Engineer: A tryptophan sits on a helix beside an exposed strand edge in our target, an acyl-CoA thioesterase from Alphaproteobacteria.

The target sequence is: MPADANPAGDIFGGWLMAHMDMAAGIVAARHCKGRAATVAVEAMKFLQPVRVGDEVSVYADLVQTGRTSMTIDVEAWRRDRTGDERSRVTQARFIFVALDAERRSRVIPRSESEDASNQSQ

The starting minibinder is: MKRIEIKAFALRGSELFDSEEERKEYLSLSKEERRKKFADIRIKILKSRGIELTEEDAEEVLKNSKELVDKITDEELKDGEFLVYVVREVDEQ

In silico complex, binder last:
């Protein structure tokens, strides 16, 4: 990723966005038990810059599952290496679609725990 | 509930190496050799920044280092900007 691509003027915007997408992609792939692809990034906000020396924490959380799609909220936080306070750097909502082997959308399987309660055999 | 966390440190490409000689040595390696070495470089940095890595953390760094080597250019290693990071699954807090 080019390090200079950064719509909010911070030094690490392009790298940060790539890591947010990666975190969301891991969540999506695990949830749908297979391949998934980013189809949209919504509500992207660059709230504060990341500077050399910062500790950055990225968190990705599944917030909605559709028939073939997954909505994942991602937020990034920074902490100065000498400080105790964290502040939000970026947040965005990622939309992923589950894919089959031929890269067509596929229905997301239900959780095994949710289905297990219905088995009487 | 488990969630994905990426813990990362922002640094310049020149900070990936302890010396110019180490950087030149790394740049002389083949891609396959770099895949083995880059994980070690990242783990060293993470540990020096106070991250306690489990065996699972180290395995994940090894895995994604192989992908990163294919994407990172030599120019970026000279003076680019990097997030040196570890990806892990954590319990929701």
């Amino acid at each position: 990723m080019p390090a200079d691509a950064n719509p909010a003027g911070d030094i690490f915007g392009g790298w940060l966005m790539a890591h947010m997408d990666m975190a969301a992609g891991i969540v999506a792939a695990r949830h749908c038990k297979g391949r998934a692809a980013t189809v949209a990034v919504e509500a992207m906000k660059f709230l504060q810059p990341v500077r050399v020396g910062d500790e950055v924490s990225v968190y990705a959380d599944l917030v909605q599952t559709g028939r073939t799609s997954m909505t994942i909220d991602v937020e990034a936080w920074r902490r100065d290496r000498t400080g105790d306070e964290r502040s939000r750097v970026t947040q965005a909502r990622f939309i992923f679609v589950a894919l089959d082997a031929e890269r067509r959308s596929r229905v997301i399987p239900r959780s095994e725990s949710e289905d297990a309660s219905n088995q009487s055999q | 509930m488990k969630r994905i966390e990426i813990k990362a440190f922002a640094l310049r490409g020149s900070e990936l190496f302890d010396s110019e000689e180490e950087r030149k040595e790394y740049l002389s390696l083949s891609k396959e050799e770099r895949r083995k070495k880059f994980a070690d470089i990242r783990i060293k940095i993470l540990k020096s920044r106070g991250i306690e890595l489990t065996e699972e953390d180290a395995e994940e760094v090894l895995k994604n280092s192989k992908e990163l080597v294919d994407k990172i250019t030599d120019e970026e290693l000279k003076d680019g900007e990097f997030l040196v990071y570890v990806v892990r699954e954590v319990d929701e807090q």

How do they meet?

Analyst: All structures and binding effects here come from prediction, not laboratory measurement. The binder's first strand pairs with the target's edge from Gly53 to Ala60, while its second lies against the target helix carrying that tryptophan, Trp15. Swapped residues are always the binder's, and the partners they touch are the target's.

Engineer: Arg3 rests on Tyr59 and forms a salt bridge with Asp61; Ala8 shares backbone hydrogen bonds with Val56. True or false: Arg3Thr with Ala8Arg would cost binding.

Analyst: True, the predicted loss is large. No reliable bound arrangement emerges. Arginine may crowd the helix beside position 8, but either swap could be responsible.

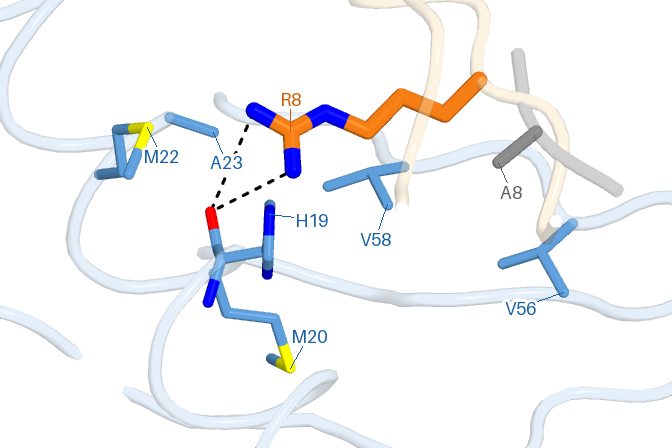
Ala8Arg near target His19, Met22 and Val56, with the old side chain gray, the new one orange and target residues blue. Here and below, any dashes link polar atoms that lie close in one sampled model; the text goes by what most predictions agree on, which may be fewer bonds.

Engineer: Leu11 grazes Phe12 and Val52, and Ile51 has no lasting partner. Assess whether Leu11Gln with Ile51Phe damages binding.

Analyst: It doesn't; predicted binding improves, and this becomes the template. Neither new residue gains a contact, so the cause is unclear. Elsewhere, binder Phe9 picks up Gly53, Asp54 and Arg81, while binder Lys7 loses Glu55.

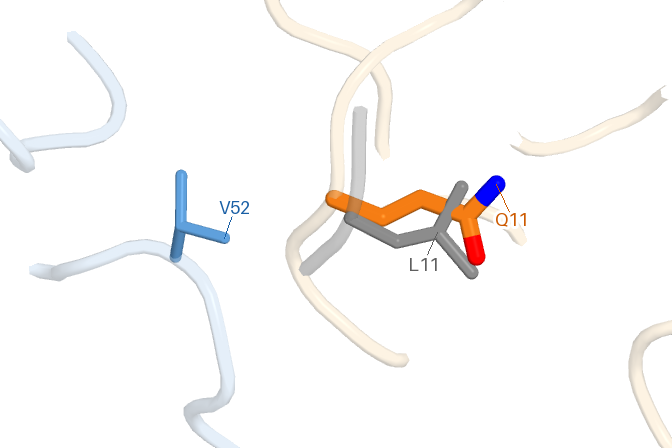
Leu11Gln beside target Val52.

Engineer: Ala8 pairs with Val56, and Phe9 now lies against Gly53, Asp54 and Arg81. Would Ala8Leu with Phe9Tyr help or hurt?

Analyst: Hurt, badly, in the prediction. Leu8 reaches Trp15, His19 and Val56, but binder Ile6 and Leu83 lose His19, and Tyr9 only brushes Asp54. Leucine may be wedging into space its neighbors need.

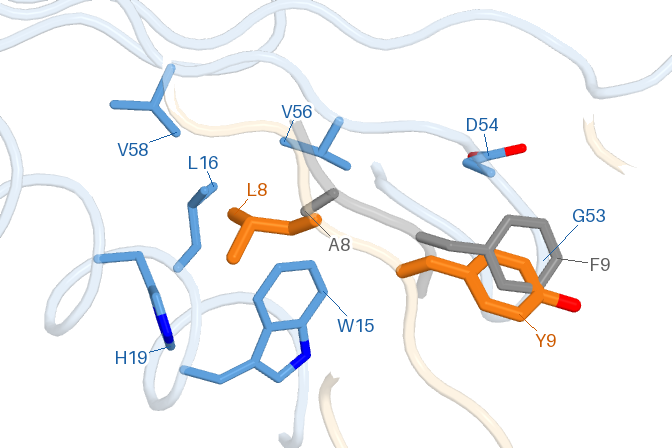
Ala8Leu and Phe9Tyr with target Trp15, His19, Asp54 and Val56.

Engineer: Ala8 holds Val56 through its backbone, and Tyr26 has no regular target contact. I'm worried Ala8Gly with Tyr26Phe might wreck binding. Should I be?

Analyst: No, binding is predicted to strengthen, and both swaps enter the template. Gly8 keeps the pairing and Phe26 makes no lasting contact. Binder Ala10 gains Trp15 and binder Arg49 gains Arg81, though some other contacts fade. Removing the methyl may let the strand settle closer, but glycine's share isn't isolated.

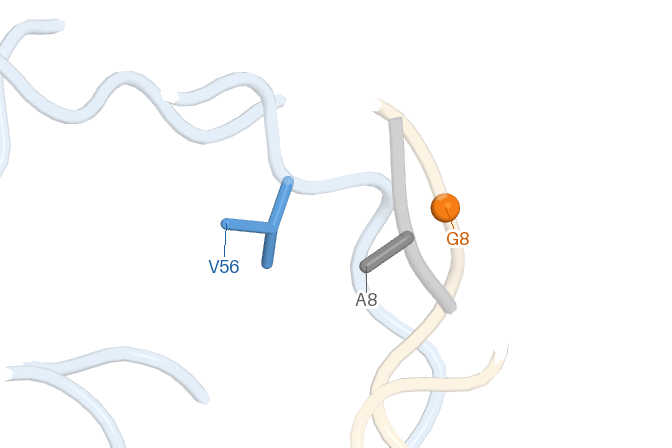
Ala8Gly opposite target Val56.

Engineer: Gln11 and Glu15 both just skim Val52. True or false: Gln11Leu with Glu15Ser would cost binding.

Analyst: False; the model shows a gain, making this the template. The restored Leu11 still skims Val52, and Ser15 has no steady partner. The contacts don't explain the improvement.

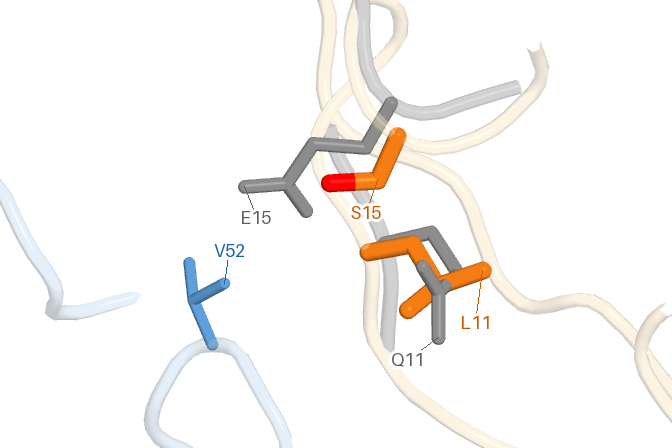
Gln11Leu and Glu15Ser with target Val52.

Engineer: Ala10 touches Trp15 and pairs with the backbone of Gly53 and Asp54, while Leu11 grazes Val52. Assess whether Ala10Arg with Leu11Phe damages binding.

Analyst: It does; predicted binding suffers severely, so the template stays. Arg10 adds Val50 and Val52, Phe11 has no stable contact, and binder Glu81 loses Ile11 and its hydrogen bond to Trp15. Bulk at position 10 may push the second strand aside.

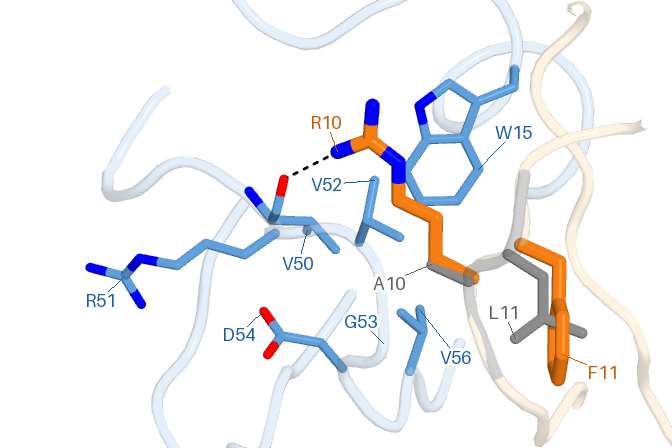
Ala10Arg and Leu11Phe near target Trp15, Val50 and Val52.

Engineer: Ile6 nestles against Met22 and Ala23 and pairs with Val58. Glu81 touches Ile11, and its backbone bonds to Trp15. Would Ile6Ala with Glu81Arg help or hurt?

Analyst: Hurt, the model says. Both keep their backbone bonds but lose their packing. Alanine is probably too short to fill the hydrophobic space against the helix, though Arg81 may contribute.

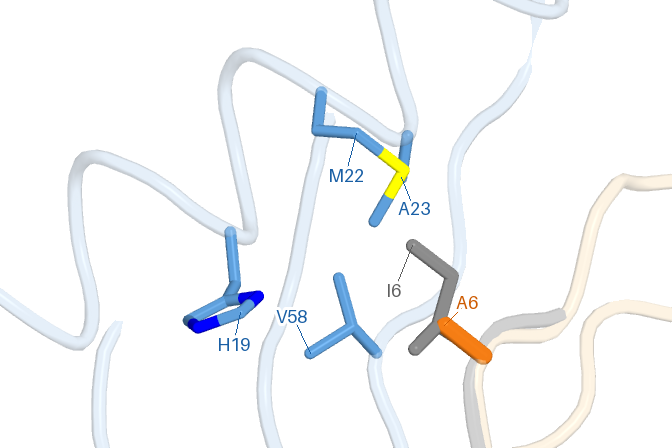
Ile6Ala with target Met22, Ala23 and Val58.

Engineer: Arg3 now lies on Tyr59 and bridges to both Asp61 and Glu75; Glu81 meets Ile11 and Trp15. Should I worry about Arg3Asn with Glu81Val?

Analyst: No, predicted binding is about level, and the template stands. Asn3 touches Asp61 without the salt bridges, while Val81 nestles among Asp4, Ile11, Trp15 and Val52. A loss and a gain may cancel, or neither may matter much.

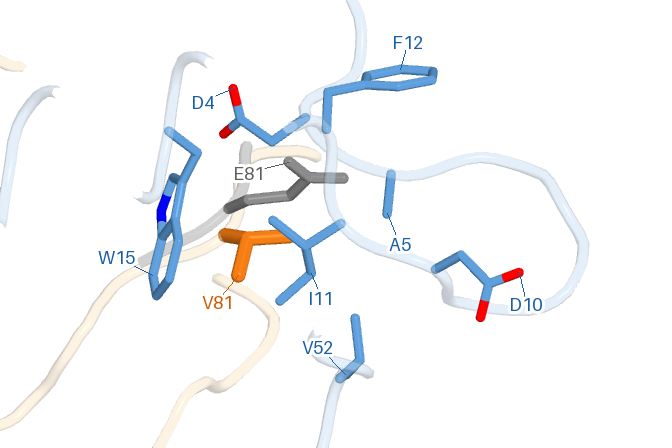
Glu81Val among target Asp4, Ile11, Trp15 and Val52.

Engineer: Arg3 has those acidic partners, and Glu5 rests on Tyr59 and hydrogen-bonds to it. True or false: Arg3Glu with Glu5Asp would cost binding.

Analyst: True, and the expected cost is heavy. The model cannot place the binder with confidence. Glu3 would plausibly repel Asp61 and Glu75, and the shorter Asp5 might miss Tyr59.

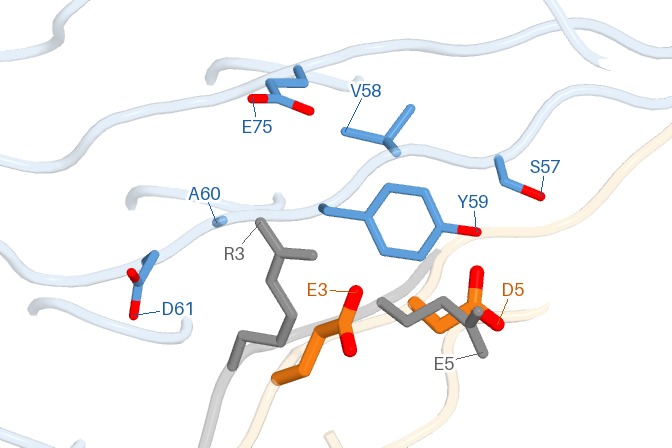
Arg3Glu and Glu5Asp near target Tyr59, Asp61 and Glu75.

Engineer: Ala10 sits by Trp15, paired with Gly53 and Asp54, and Leu11 skims Val52. Assess whether Ala10Val with Leu11Ser damages binding.

Analyst: It does; computed binding falls. Val10 keeps its partners and adds Arg51 and Val52, while Ser11 still skims Val52. As with arginine, extra contacts bring no benefit, suggesting that position 10 suits a small residue, although position 11 changes both times.

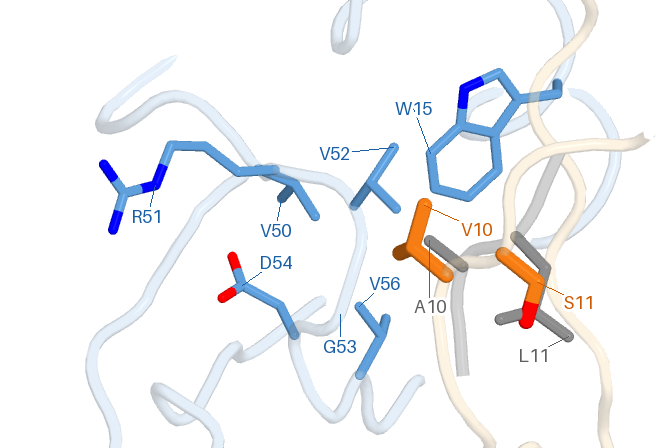
Ala10Val and Leu11Ser near target Trp15, Arg51 and Val52.

Engineer: Ile4 fits against Ala23, Ile26, Val27 and Arg30 and pairs with Ala60, next to Arg3 and its salt bridges. Would Arg3Val with Ile4Pro help or hurt?

Analyst: Hurt; the predicted drop is steep. Val3 only brushes Ala60 and Asp61, and Pro4 retains just Val27. Proline has no backbone NH to donate, which likely explains the lost pairing with Ala60.

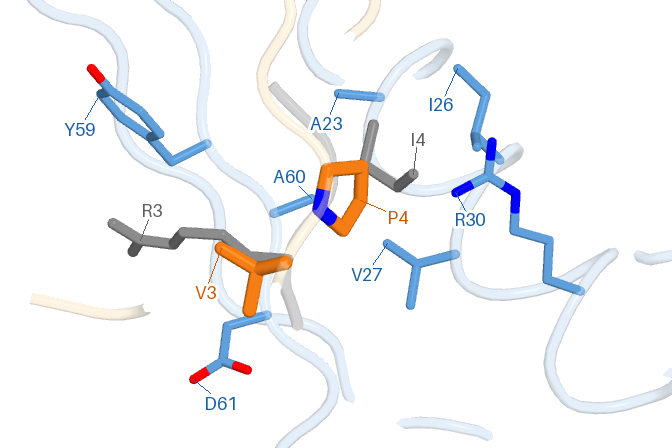
Ile4Pro and Arg3Val with target Ile26, Val27, Ala60 and Asp61.

Engineer: Arg12 leans on Val52, and Leu83 on Trp15, His19 and Val56. I'm worried about Arg12Tyr with Leu83Glu. Should I be?

Analyst: Yes, binding is predicted to worsen. Tyr12 adds Phe12, and Glu83 hydrogen-bonds to His19 but loses Val56. Binder Val87 also loses Ile26, and binder Glu81 its bond to Trp15. A charge in this largely hydrophobic spot may unsettle the second strand.

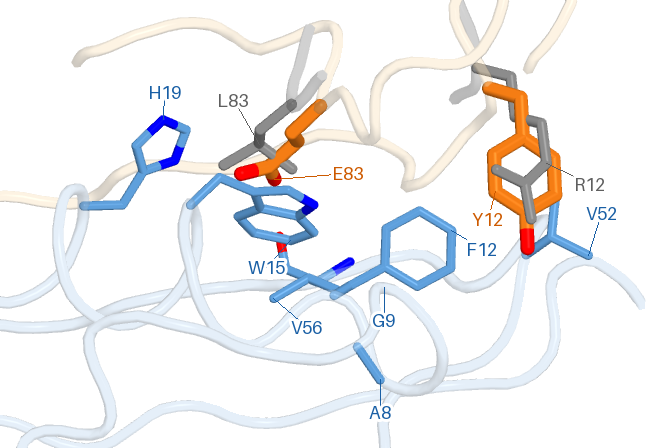
Leu83Glu and Arg12Tyr near target Phe12, Trp15, His19 and Val52.

Engineer: Glu5 bonds to Tyr59, and Arg12 leans on Val52. True or false: Glu5Arg with Arg12Ala would cost binding.

Analyst: True, the model shows weaker binding. Arg5 lies against Tyr59 without the hydrogen bond, and Ala12 hardly reaches Val52. Either loss could account for it.

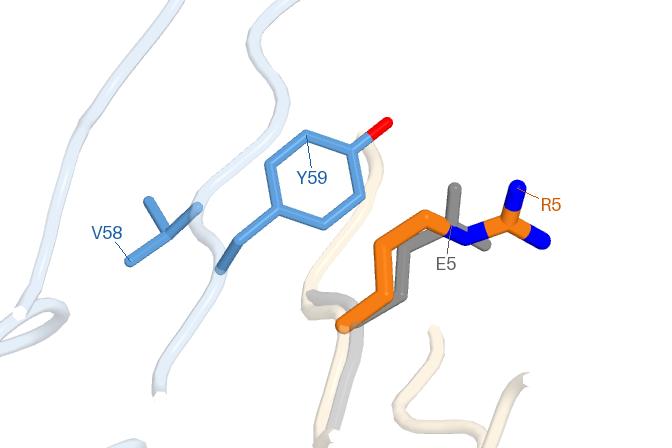
Glu5Arg beside target Val58 and Tyr59.

Engineer: Ile4 holds both the helix and Ala60, while Glu89 forms a salt bridge with Arg30. Assess whether Ile4Pro with Glu89Lys damages binding.

Analyst: It does; predicted binding collapses, with no dependable docking. Proline probably breaks the pairing again, and lysine would put a positive charge near Arg30.

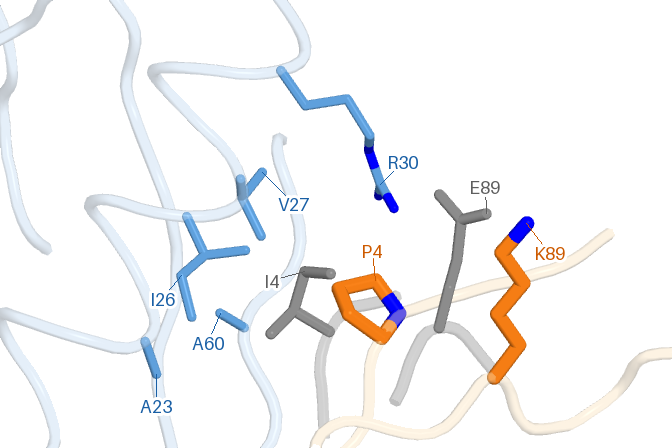
Ile4Pro and Glu89Lys near target Ile26, Arg30 and Ala60.

Engineer: Arg3 engages Tyr59, Asp61 and Glu75; Leu83 touches Trp15, His19 and Val56. Would Arg3Lys with Leu83Gln help or hurt?

Analyst: Hurt, by the prediction. Lys3 touches Asp61 but forms no salt bridge. Gln83 hydrogen-bonds to His19 and the Val56 backbone, yet the binder's Glu81 and Val87 lose the same contacts as with Leu83Glu. That repetition suggests polarity itself fits poorly here, even without charge.

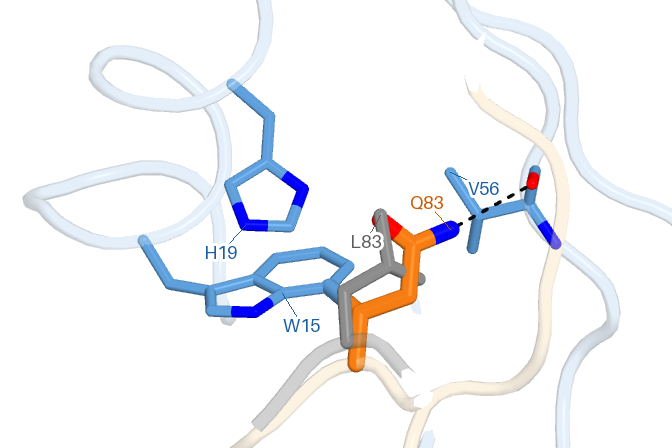
Leu83Gln with target Trp15, His19 and Val56.

Engineer: Phe9 now rests on Glu55, which Phe51 just grazes. Might Phe9Tyr with Phe51Tyr wreck binding?

Analyst: No, predicted binding hardly moves, and the template stays. Both tyrosines keep those contacts, so the hydroxyls seem tolerated. This points toward Ala8Leu as the trouble in the earlier Phe9Tyr variant, though the template differs.

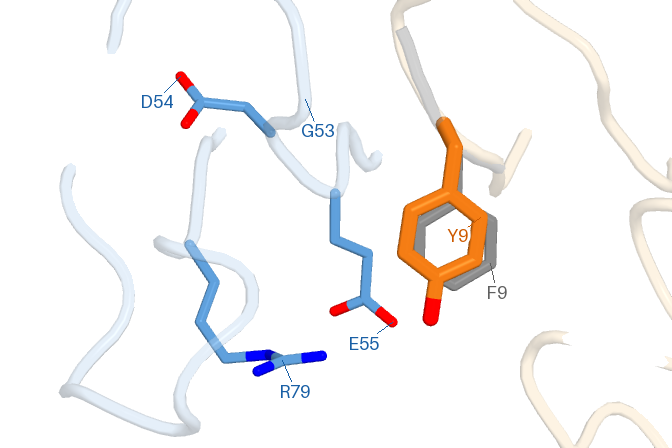
Phe9Tyr near target Asp54, Glu55 and Arg79.

Engineer: Which design comes out best?

Analyst: The template carrying Ala8Gly, Glu15Ser, Tyr26Phe and Ile51Phe. It has a confidently modelled interface and is predicted to bind far better than the start.

Its sequence is: MKRIEIKGFALRGSSLFDSEEERKEFLSLSKEERRKKFADIRIKILKSRGFELTEEDAEEVLKNSKELVDKITDEELKDGEFLVYVVREVDEQ

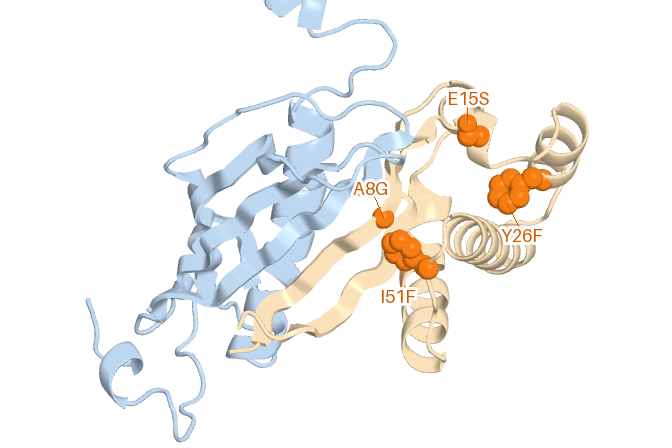
The final complex, with the target pale blue, the binder pale orange and side chains that differ from the start as orange spheres.

Engineer: So what does this target want from a binder?

Analyst: The predictions favor unbroken backbone pairing through binder positions 4, 6, 8 and 10. They favor hydrophobic side chains like Ile4 and Ile6 against the target helix, then small ones like Gly8 and Ala10 toward Trp15. On the second strand, they prefer nonpolar Leu83 against Trp15, His19 and Val56, with Tyr85 and Val87 covering Met22 and Ile26.

Around that core, the best design sets Glu5 by Tyr59, Glu89 by Arg30, and Arg3 by Asp61 and Glu75, although asparagine is tolerated at 3 alongside Val81. The predictions disfavor proline at 4, bulk at 8 or 10, polar residues at 83 and charge reversals at 3 or 89. Since every variant carries two swaps, these preferences remain inferences.